The starting design is a 73-residue minibinder, a small helical protein. Its target is the mycothiol-dependent maleylpyruvate isomerase metal-binding domain-containing protein from Chloroflexota. Every structure and every change in binding described here is computed with a structure prediction model; nothing is measured in the lab.

Target sequence: MNMETVVEMIRMDRVEWDLLTGILDDHPHHNLHGSGSPWTSRDVYAHLARWISYSNNDMEACCAGREISPPIENIEEMNSGWHQEDSRMTLAEARQKAHDAFNRRILIIQSIRPDRWNKDLEKIARYDGVGHLSAHRSYINI
Starting binder sequence: MTKEEVQEILVKARLEVLREVLGEEESDEELKRWAKFQVEIAGVPEVKTEEELQRILSSAKENIRALAEAVKS

Structure prediction before any mutation:
């Protein structure tokens, strides 16, 4: 991945982060996902903190030449498990963890020398970035 | 609609947008893996009406296109 492509990816991530978090902060107590599986802004923030931290750990492992996480057998169970583990987290705590994870993501991506990018690292960086964030924004019904 | 049907429709729509934004640089198989993973980790919403599904699809396409345009300015 060349430097121009990395800069563009970071710009898309930041713009989408600002748009998504703006909506989450404006509607902190509303059911954002409709009637079926009601998530509030707290739930979305906690969930994003988990996934962004997960991909951050894999990017760091990949850069260090360590093994990345094994293939996930059941993503739905992983989401549900984190949702249960995080059930006592406040909105303020979830928001802070999500922002910390996003800021760490940007620092990691910026620290990667252009000649050290490979296909595995590109996949990890793109799986969670703007694509994941924009999915959440598309699901919100306010 | 079943969750599996909604998931497949969302993945297809995301693949179309990823192809448009990233062009022909990535293989169709790789873009499909990205689209599938991104839909799966975000969670597949429970969709009760066709109108709700079309709102989500339109929002997903419009949001990514707008972001791509904004970044290029």
């Amino acid at each position: 991945m060349n430097m121009e492509t990395v800069v563009e990816m970071i710009r898309m991530d930041r713009v989408e982060w600002d748009l998504l978090t703006g909506i989450l902060d404006d509607h902190p107590h509303h059911n954002l996902h409709g009637s079926g599986s009601p998530w509030t802004s707290r739930d979305v923030y906690a969930h994003l903190a988990r996934w962004i931290s997960y991909s951050n750990n894999d990017m760091e492992a990949c850069c260090a030449g360590r093994e990345i996480s094994p293939p996930i057998e059941n993503i739905e169970e992983m989401n549900s498990g984190w949702h249960q583990e995080d059930s006592r987290m406040t909105l303020a705590e979830a928001r802070q963890k999500a922002h910390d994870a996003f800021n760490r993501r940007i620092l990691i991506i910026q620290s990667i020398r252009p000649d050290r990018w490979n296909k595995d690292l590109e996949k990890i960086a793109r799986y969670d970035g703007v694509g994941h964030l924009s999915a959440h924004r598309s699901y919100i019904n306010i | 609609m079943t969750k599996e049907e909604v998931q497949e429709i969302l993945v297809k729509a995301r693949l179309e947008v990823l192809r448009e934004v990233l062009g022909e640089e990535e293989s169709d198989e790789e873009l499909k893996r990205w689209a599938k993973f991104q839909v799966e980790i975000a969670g597949v919403p429970e969709v009760k009406t066709e109108e709700e599904l079309q709102r989500i699809l339109s929002s997903a396409k419009e949001n990514i296109r707008a972001l791509a345009e904004a970044v290029k300015s």

Three binder helices lie against the target. In the modelled complex, binder helix 2 and the loop after it sit at the centre: Phe37 packs against target Ile75 and Tyr127, Ile41 against target Trp51, Ile75 and His132, and Ala42 and Pro45 against target Tyr139. Charged binder residues work at the edges, with Lys3 pairing with target Glu76 and Glu30 with target Lys123. Binder helix 3 adds Arg55, Ile56, Asn63 and Leu67. Each step below is compared with the baseline, the best design so far.

If Ile41→Gln and Ala42→Pro are made together, binding to the target is likely to be much poorer. In the baseline, Ile41 fills a largely nonpolar spot by target Trp51, Ile75 and His132, and Ala42 rests on target His136 and Tyr139. Neither new side chain is placed with confidence. The polar glutamine may suit its spot badly, but the two effects cannot be separated. The baseline stands.

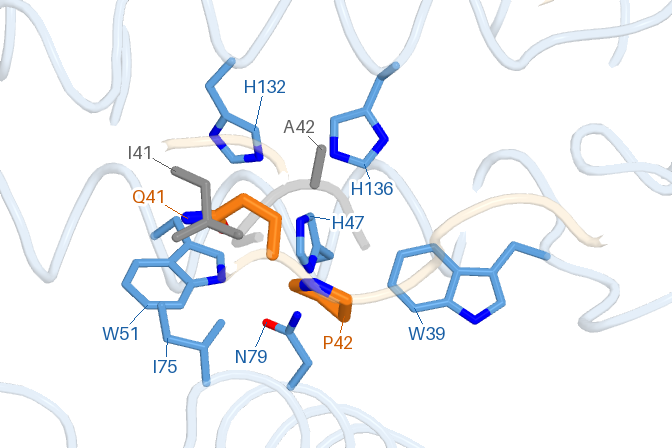
Ile41→Gln and Ala42→Pro, laid onto the earlier design's pose, with the old side chains gray, the new ones orange and target residues including Trp51, Ile75, His132 and His136 blue. In every panel, a dashed line is a polar contact in that particular model; the description keeps to bonds found in a majority of the models.

Considered here is Pro45→Leu. The predicted call is a large reduction in binding. Pro45 sits in the binder loop after helix 2 and packs against target Tyr139. The model gives leucine no reliable position, so the contacts do not explain the size of the drop. The baseline is unchanged.

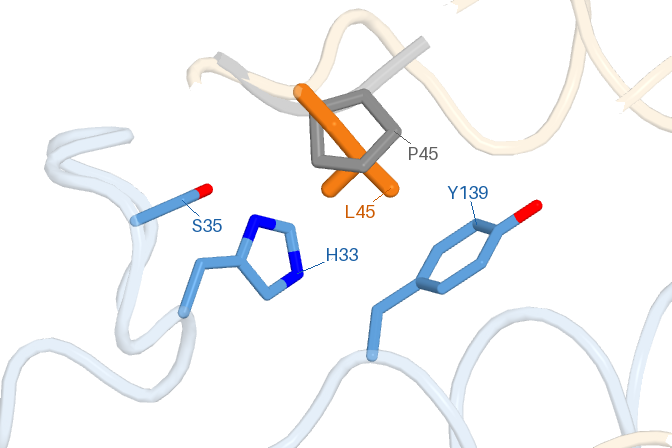
Pro45→Leu, with target His33, Ser35 and Tyr139.

The variant with Arg55→Gln and Leu67→Arg, both on binder helix 3, is thought to be less able to bind the target. Gln55 loses the hydrogen bond from the Arg55 side chain to the backbone of target Ile140. Arg67 gives up packing on target Val15 but gains a salt bridge with target Glu16 and touches target Val130. Placing a charge where leucine made nonpolar contact may cost more than the salt bridge returns, though the pair leaves this unproven. Neither replacement is kept.

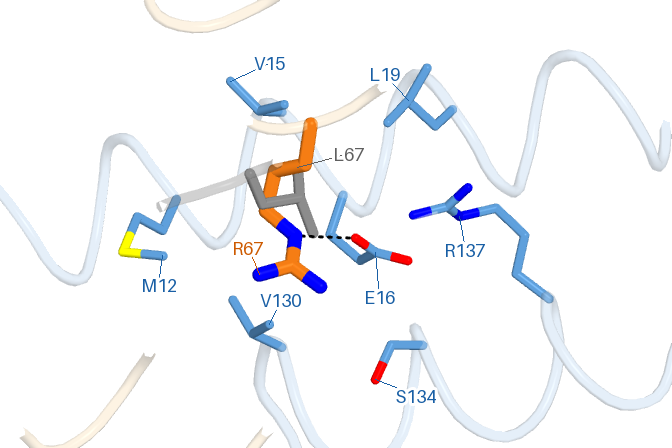
Leu67→Arg, with target residues including Val15, Glu16 and Val130.

Introducing Asn63→Glu into the binder is predicted to keep its affinity for the target about the same. On helix 3, Asn63 hydrogen-bonds to target Arg137. Glu63 still lies against Arg137, and its side chain bonds instead to the backbone of target Ser138. One polar contact seems to stand in for another. Asn63 stays in the baseline.

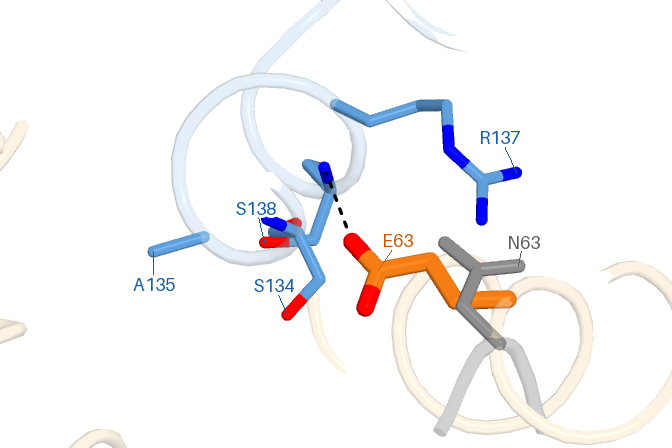
Asn63→Glu, with target Ser134, Ala135, Arg137 and Ser138.

Now for Gly43→Pro with Leu67→Ile: the pair is predicted to help binding to the target. In the loop, Gly43 makes only marginal contact, whereas Pro43 packs against target Trp39 and His47. On helix 3, Ile67 leaves target Val15 and Glu16 for target Val130. Phe37 also reaches target Trp51, while Arg14 loses its hydrogen bond to the backbone of target Gly131. The added nonpolar surface of proline may help, but the gain belongs to the pair. Both replacements enter the baseline.

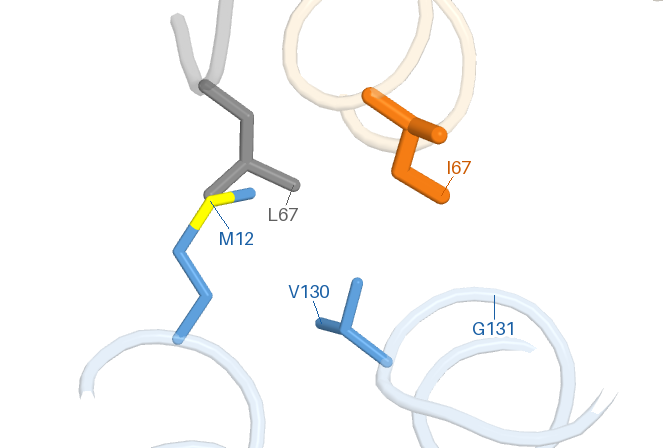
Leu67→Ile, the old binder laid onto the new pose, with target Met12, Val130 and Gly131.

Ala42→Ile may render the binder far less potent, by prediction, than the baseline. The larger side chain keeps target His136 and Tyr139 and adds target His132 and Ala135. Meanwhile Pro43 loses its packing on target His47, and Glu26 its salt bridge with target Lys119. More contact does not mean a better fit here; the added bulk probably crowds the site. Ala42 stays.

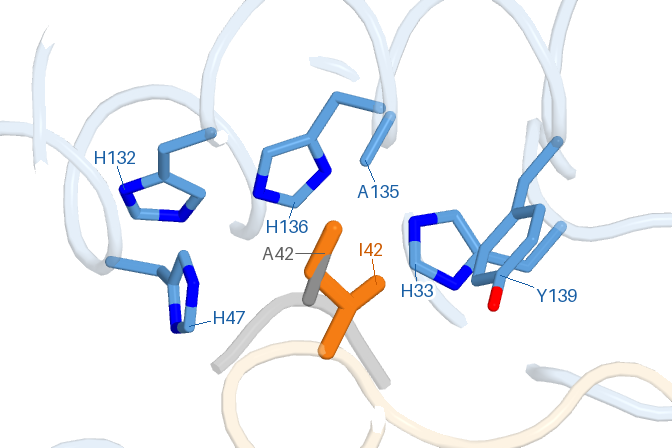
Ala42→Ile, with target residues including His132, Ala135, His136 and Tyr139.

If Glu30→Met and Pro43→His are made together, binding to the target is likely to be much poorer. Glu30, on helix 2, forms a salt bridge with target Lys123 and a hydrogen bond to target Tyr127; Pro43 packs against target Trp39 and His47. Neither new side chain has a trustworthy placement. Methionine has no charge to offer Lys123, which may contribute, but the individual shares are unknown. The baseline is retained.

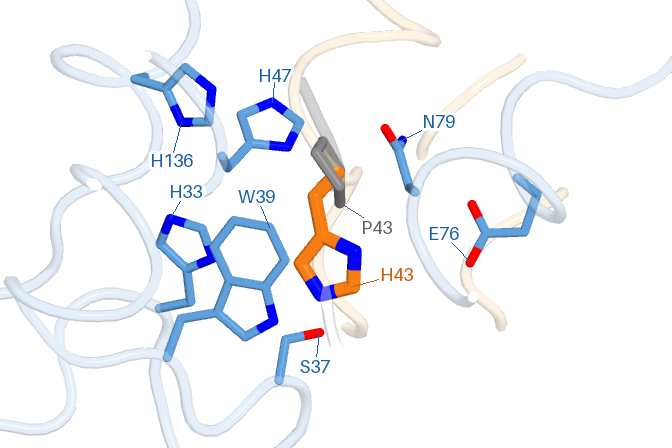
Pro43→His, with target residues including His33, Trp39, His47 and Asn79.

The replacement examined here is Ala42→Val. The predicted call is reduced binding, a plain loss but a smaller one than with isoleucine. Val42 keeps target His136 and Tyr139 and adds target Ala135, while Pro43 again loses target His47 and Pro45 loses target His33. The smaller penalty for the smaller side chain is consistent with a limit on size. Alanine remains in the baseline.

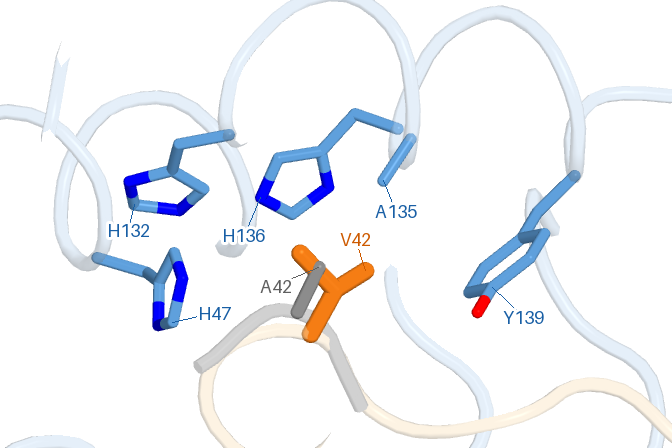
Ala42→Val, with target His47, His132, Ala135, His136 and Tyr139.

The variant with Phe37→Trp and Ile41→Leu is thought to be far less able to bind the target. Trp37 keeps target Ile75 and Tyr127 but loses target Trp51. Leu41 retains the recorded contacts of isoleucine, including its backbone hydrogen bond to target His47. The larger tryptophan may fit less well, but the modest contact changes do not account for so large a drop, nor do they divide it between the two. Both originals stay.

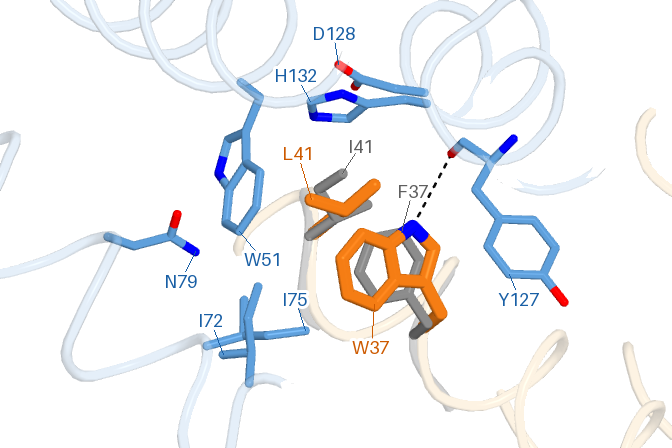
Phe37→Trp and Ile41→Leu, with target residues including Trp51, Ile75, Tyr127 and His132.

Introducing Glu52→Ser and Ile56→Leu into the binder is predicted to leave its affinity for the target about the same. Both lie on helix 3. Ser52 trades a hydrogen bond to target Asn141 for contact with target Ile142; Leu56 keeps target Tyr139 and also reaches Ile142. New nonpolar contact may offset the lost polar one. The baseline does not change.

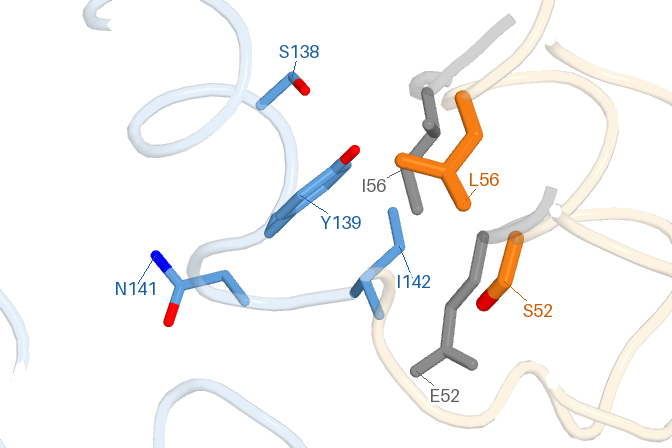
Glu52→Ser and Ile56→Leu, with target Ser138, Tyr139, Asn141 and Ile142.

Next come Arg55→Ala and Ile56→Leu, and the pair is not predicted to change binding to the target appreciably. Ala55 loses the side-chain hydrogen bond to the backbone of target Ser138 and grazes only target Ile142. Leu56 again touches target Tyr139 and Ile142. The missing bond may matter little, or leucine may compensate for it; the pair cannot say which. Neither replacement is adopted.

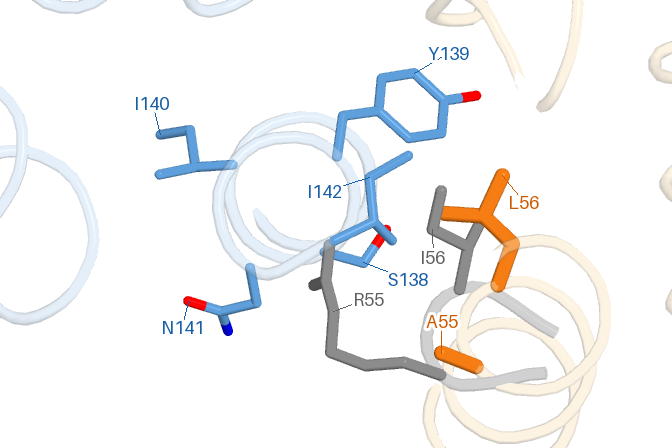
Arg55→Ala and Ile56→Leu, with target residues including Ser138, Tyr139 and Ile142.

Phe37→Tyr may render the binder, by prediction, more potent than the baseline at binding the target. Tyr37 still packs against target Ile75, gives up target Trp51 and Tyr127, and gains both packing and a hydrogen bond with target Asp128. The added hydroxyl, which phenylalanine lacks, is the likely source of the gain, and no other replacement shares the credit. Tyr37 joins the baseline.

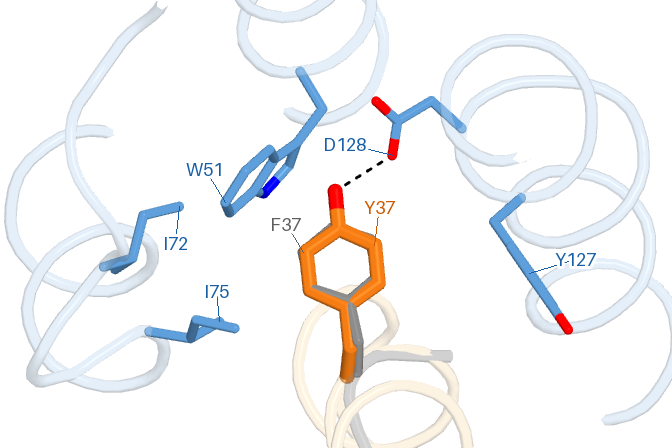
Phe37→Tyr, with target residues including Trp51, Ile75, Tyr127 and Asp128.

If Ile67→Leu is made, binding to the target is likely to be much poorer. This restores the starting residue. Ile67 packs against target Tyr127 and Val130; Leu67 makes only weak contact with target Arg126, Val130 and Gly131, and the Tyr37 hydrogen bond to target Asp128 disappears. The two side chains are equally greasy, so shape rather than polarity probably matters. Isoleucine stays.

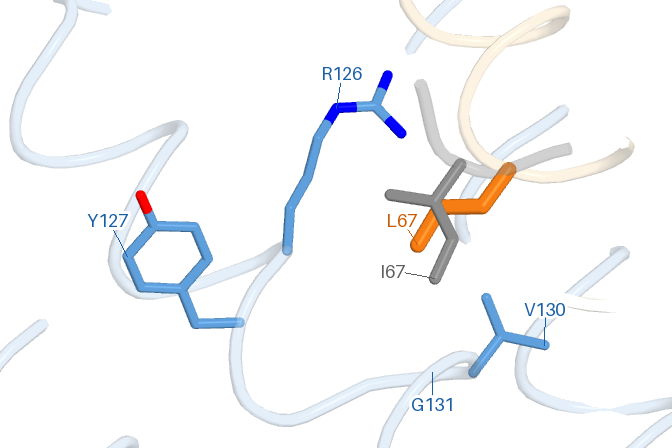
Ile67→Leu, with target Arg126, Tyr127, Val130 and Gly131.

At the centre of the interface, the replacement is Ile41→Arg. The predicted call is a large reduction in binding. Arg41 gains a salt bridge with target Asp128 and keeps target Trp51 and His132, but loses target Ile75; elsewhere, Glu26 loses its salt bridge with target Lys123. A charged side chain probably sits poorly in this mostly nonpolar spot, even with a partner nearby. The baseline keeps Ile41.

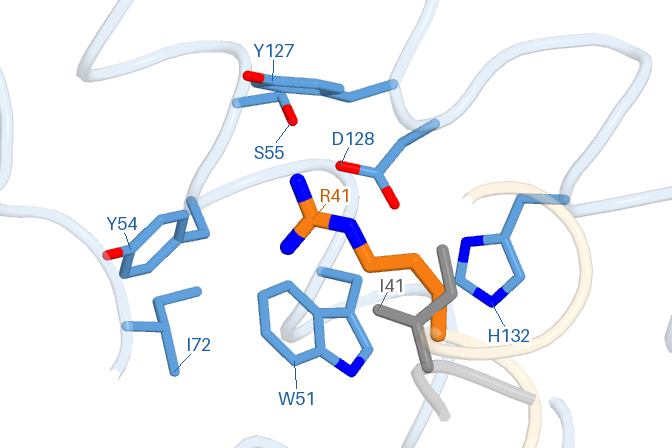
Ile41→Arg, with target residues including Trp51, Ile72, Asp128 and His132.

The Leu10→Val variant is thought to leave this binder about as able to bind the target. On helix 1, Leu10 packs against target Tyr139; the shorter valine makes no steady contact. Glu46 also loses hydrogen bonds to target His33 and Ser35. The Leu10 contact therefore seems to contribute little. Leucine is retained.

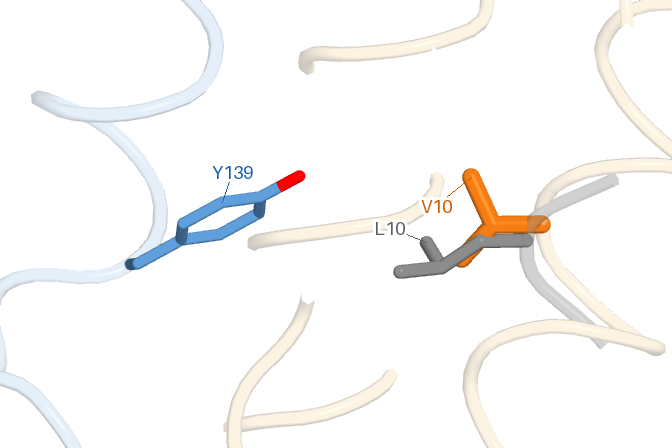
Leu10→Val, with target Tyr139.

Introducing Glu40→His into the binder is predicted to raise its affinity for the target. His40, on helix 2, keeps its packing on target Ile75 and its backbone hydrogen bond to target Asn79, and adds a hydrogen bond to target Glu76. Lys3 regains a salt bridge with the same glutamate. Removing a negative charge near Glu76 is a likely reason for the gain. His40 enters the baseline.

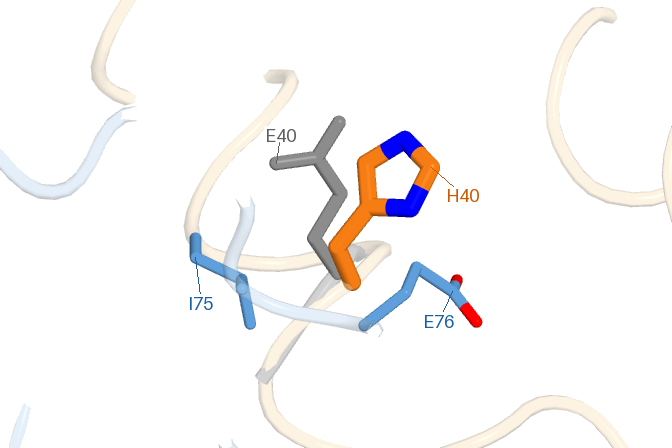
Glu40→His, with target Ile75 and Glu76.

As for Gln38→Leu, it is not predicted to change binding to the target appreciably. Leu38 keeps the packing on target Tyr127 and Gly131 but loses the side-chain hydrogen bond to the Tyr127 backbone. Greater nonpolar character may make up for that bond. Gln38 remains.

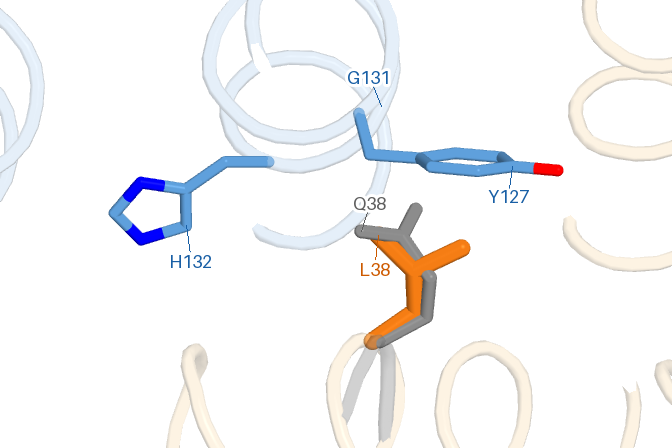
Gln38→Leu, with target Tyr127, Gly131 and His132.

The overall best design is therefore the starting binder with Phe37→Tyr, Glu40→His, Gly43→Pro and Leu67→Ile. It is predicted to bind far better than the start.

Final binder sequence: MTKEEVQEILVKARLEVLREVLGEEESDEELKRWAKYQVHIAPVPEVKTEEELQRILSSAKENIRAIAEAVKS

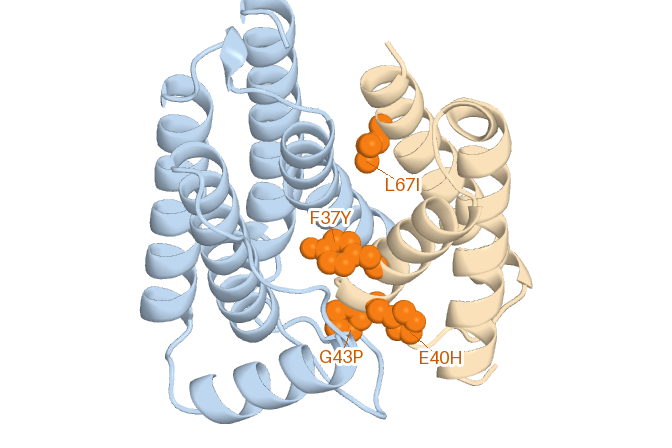
The whole final complex, with the target pale blue, the binder pale orange and the side chains that differ from the start shown as orange spheres.

Taken together, the predictions favor a binder that presents a closely fitted helix 2 and following loop to this target. Position 41 favors isoleucine against target Trp51 and His132: arginine alone is strongly disfavored, and glutamine and leucine fare badly in pairs. Position 42 favors alanine, with predicted losses growing from valine to isoleucine. Position 37 favors tyrosine, an aromatic ring that can also hydrogen-bond to target Asp128; tryptophan is tested only in a losing pair. Position 40 favors histidine, which is polar and avoids a negative charge beside target Glu76.

In the loop, proline is favored at 45 over leucine, and probably at 43, where both tests come in pairs. Position 67 favors isoleucine: leucine alone is much worse, and arginine belongs to a losing pair. Positions 10, 38 and 63 tolerate the single replacements tried, while 52, 55 and 56 appear tolerant only within particular pairs. What to avoid is charge at 41, bulk at 42 and the assumption that more contacts mean better predicted binding.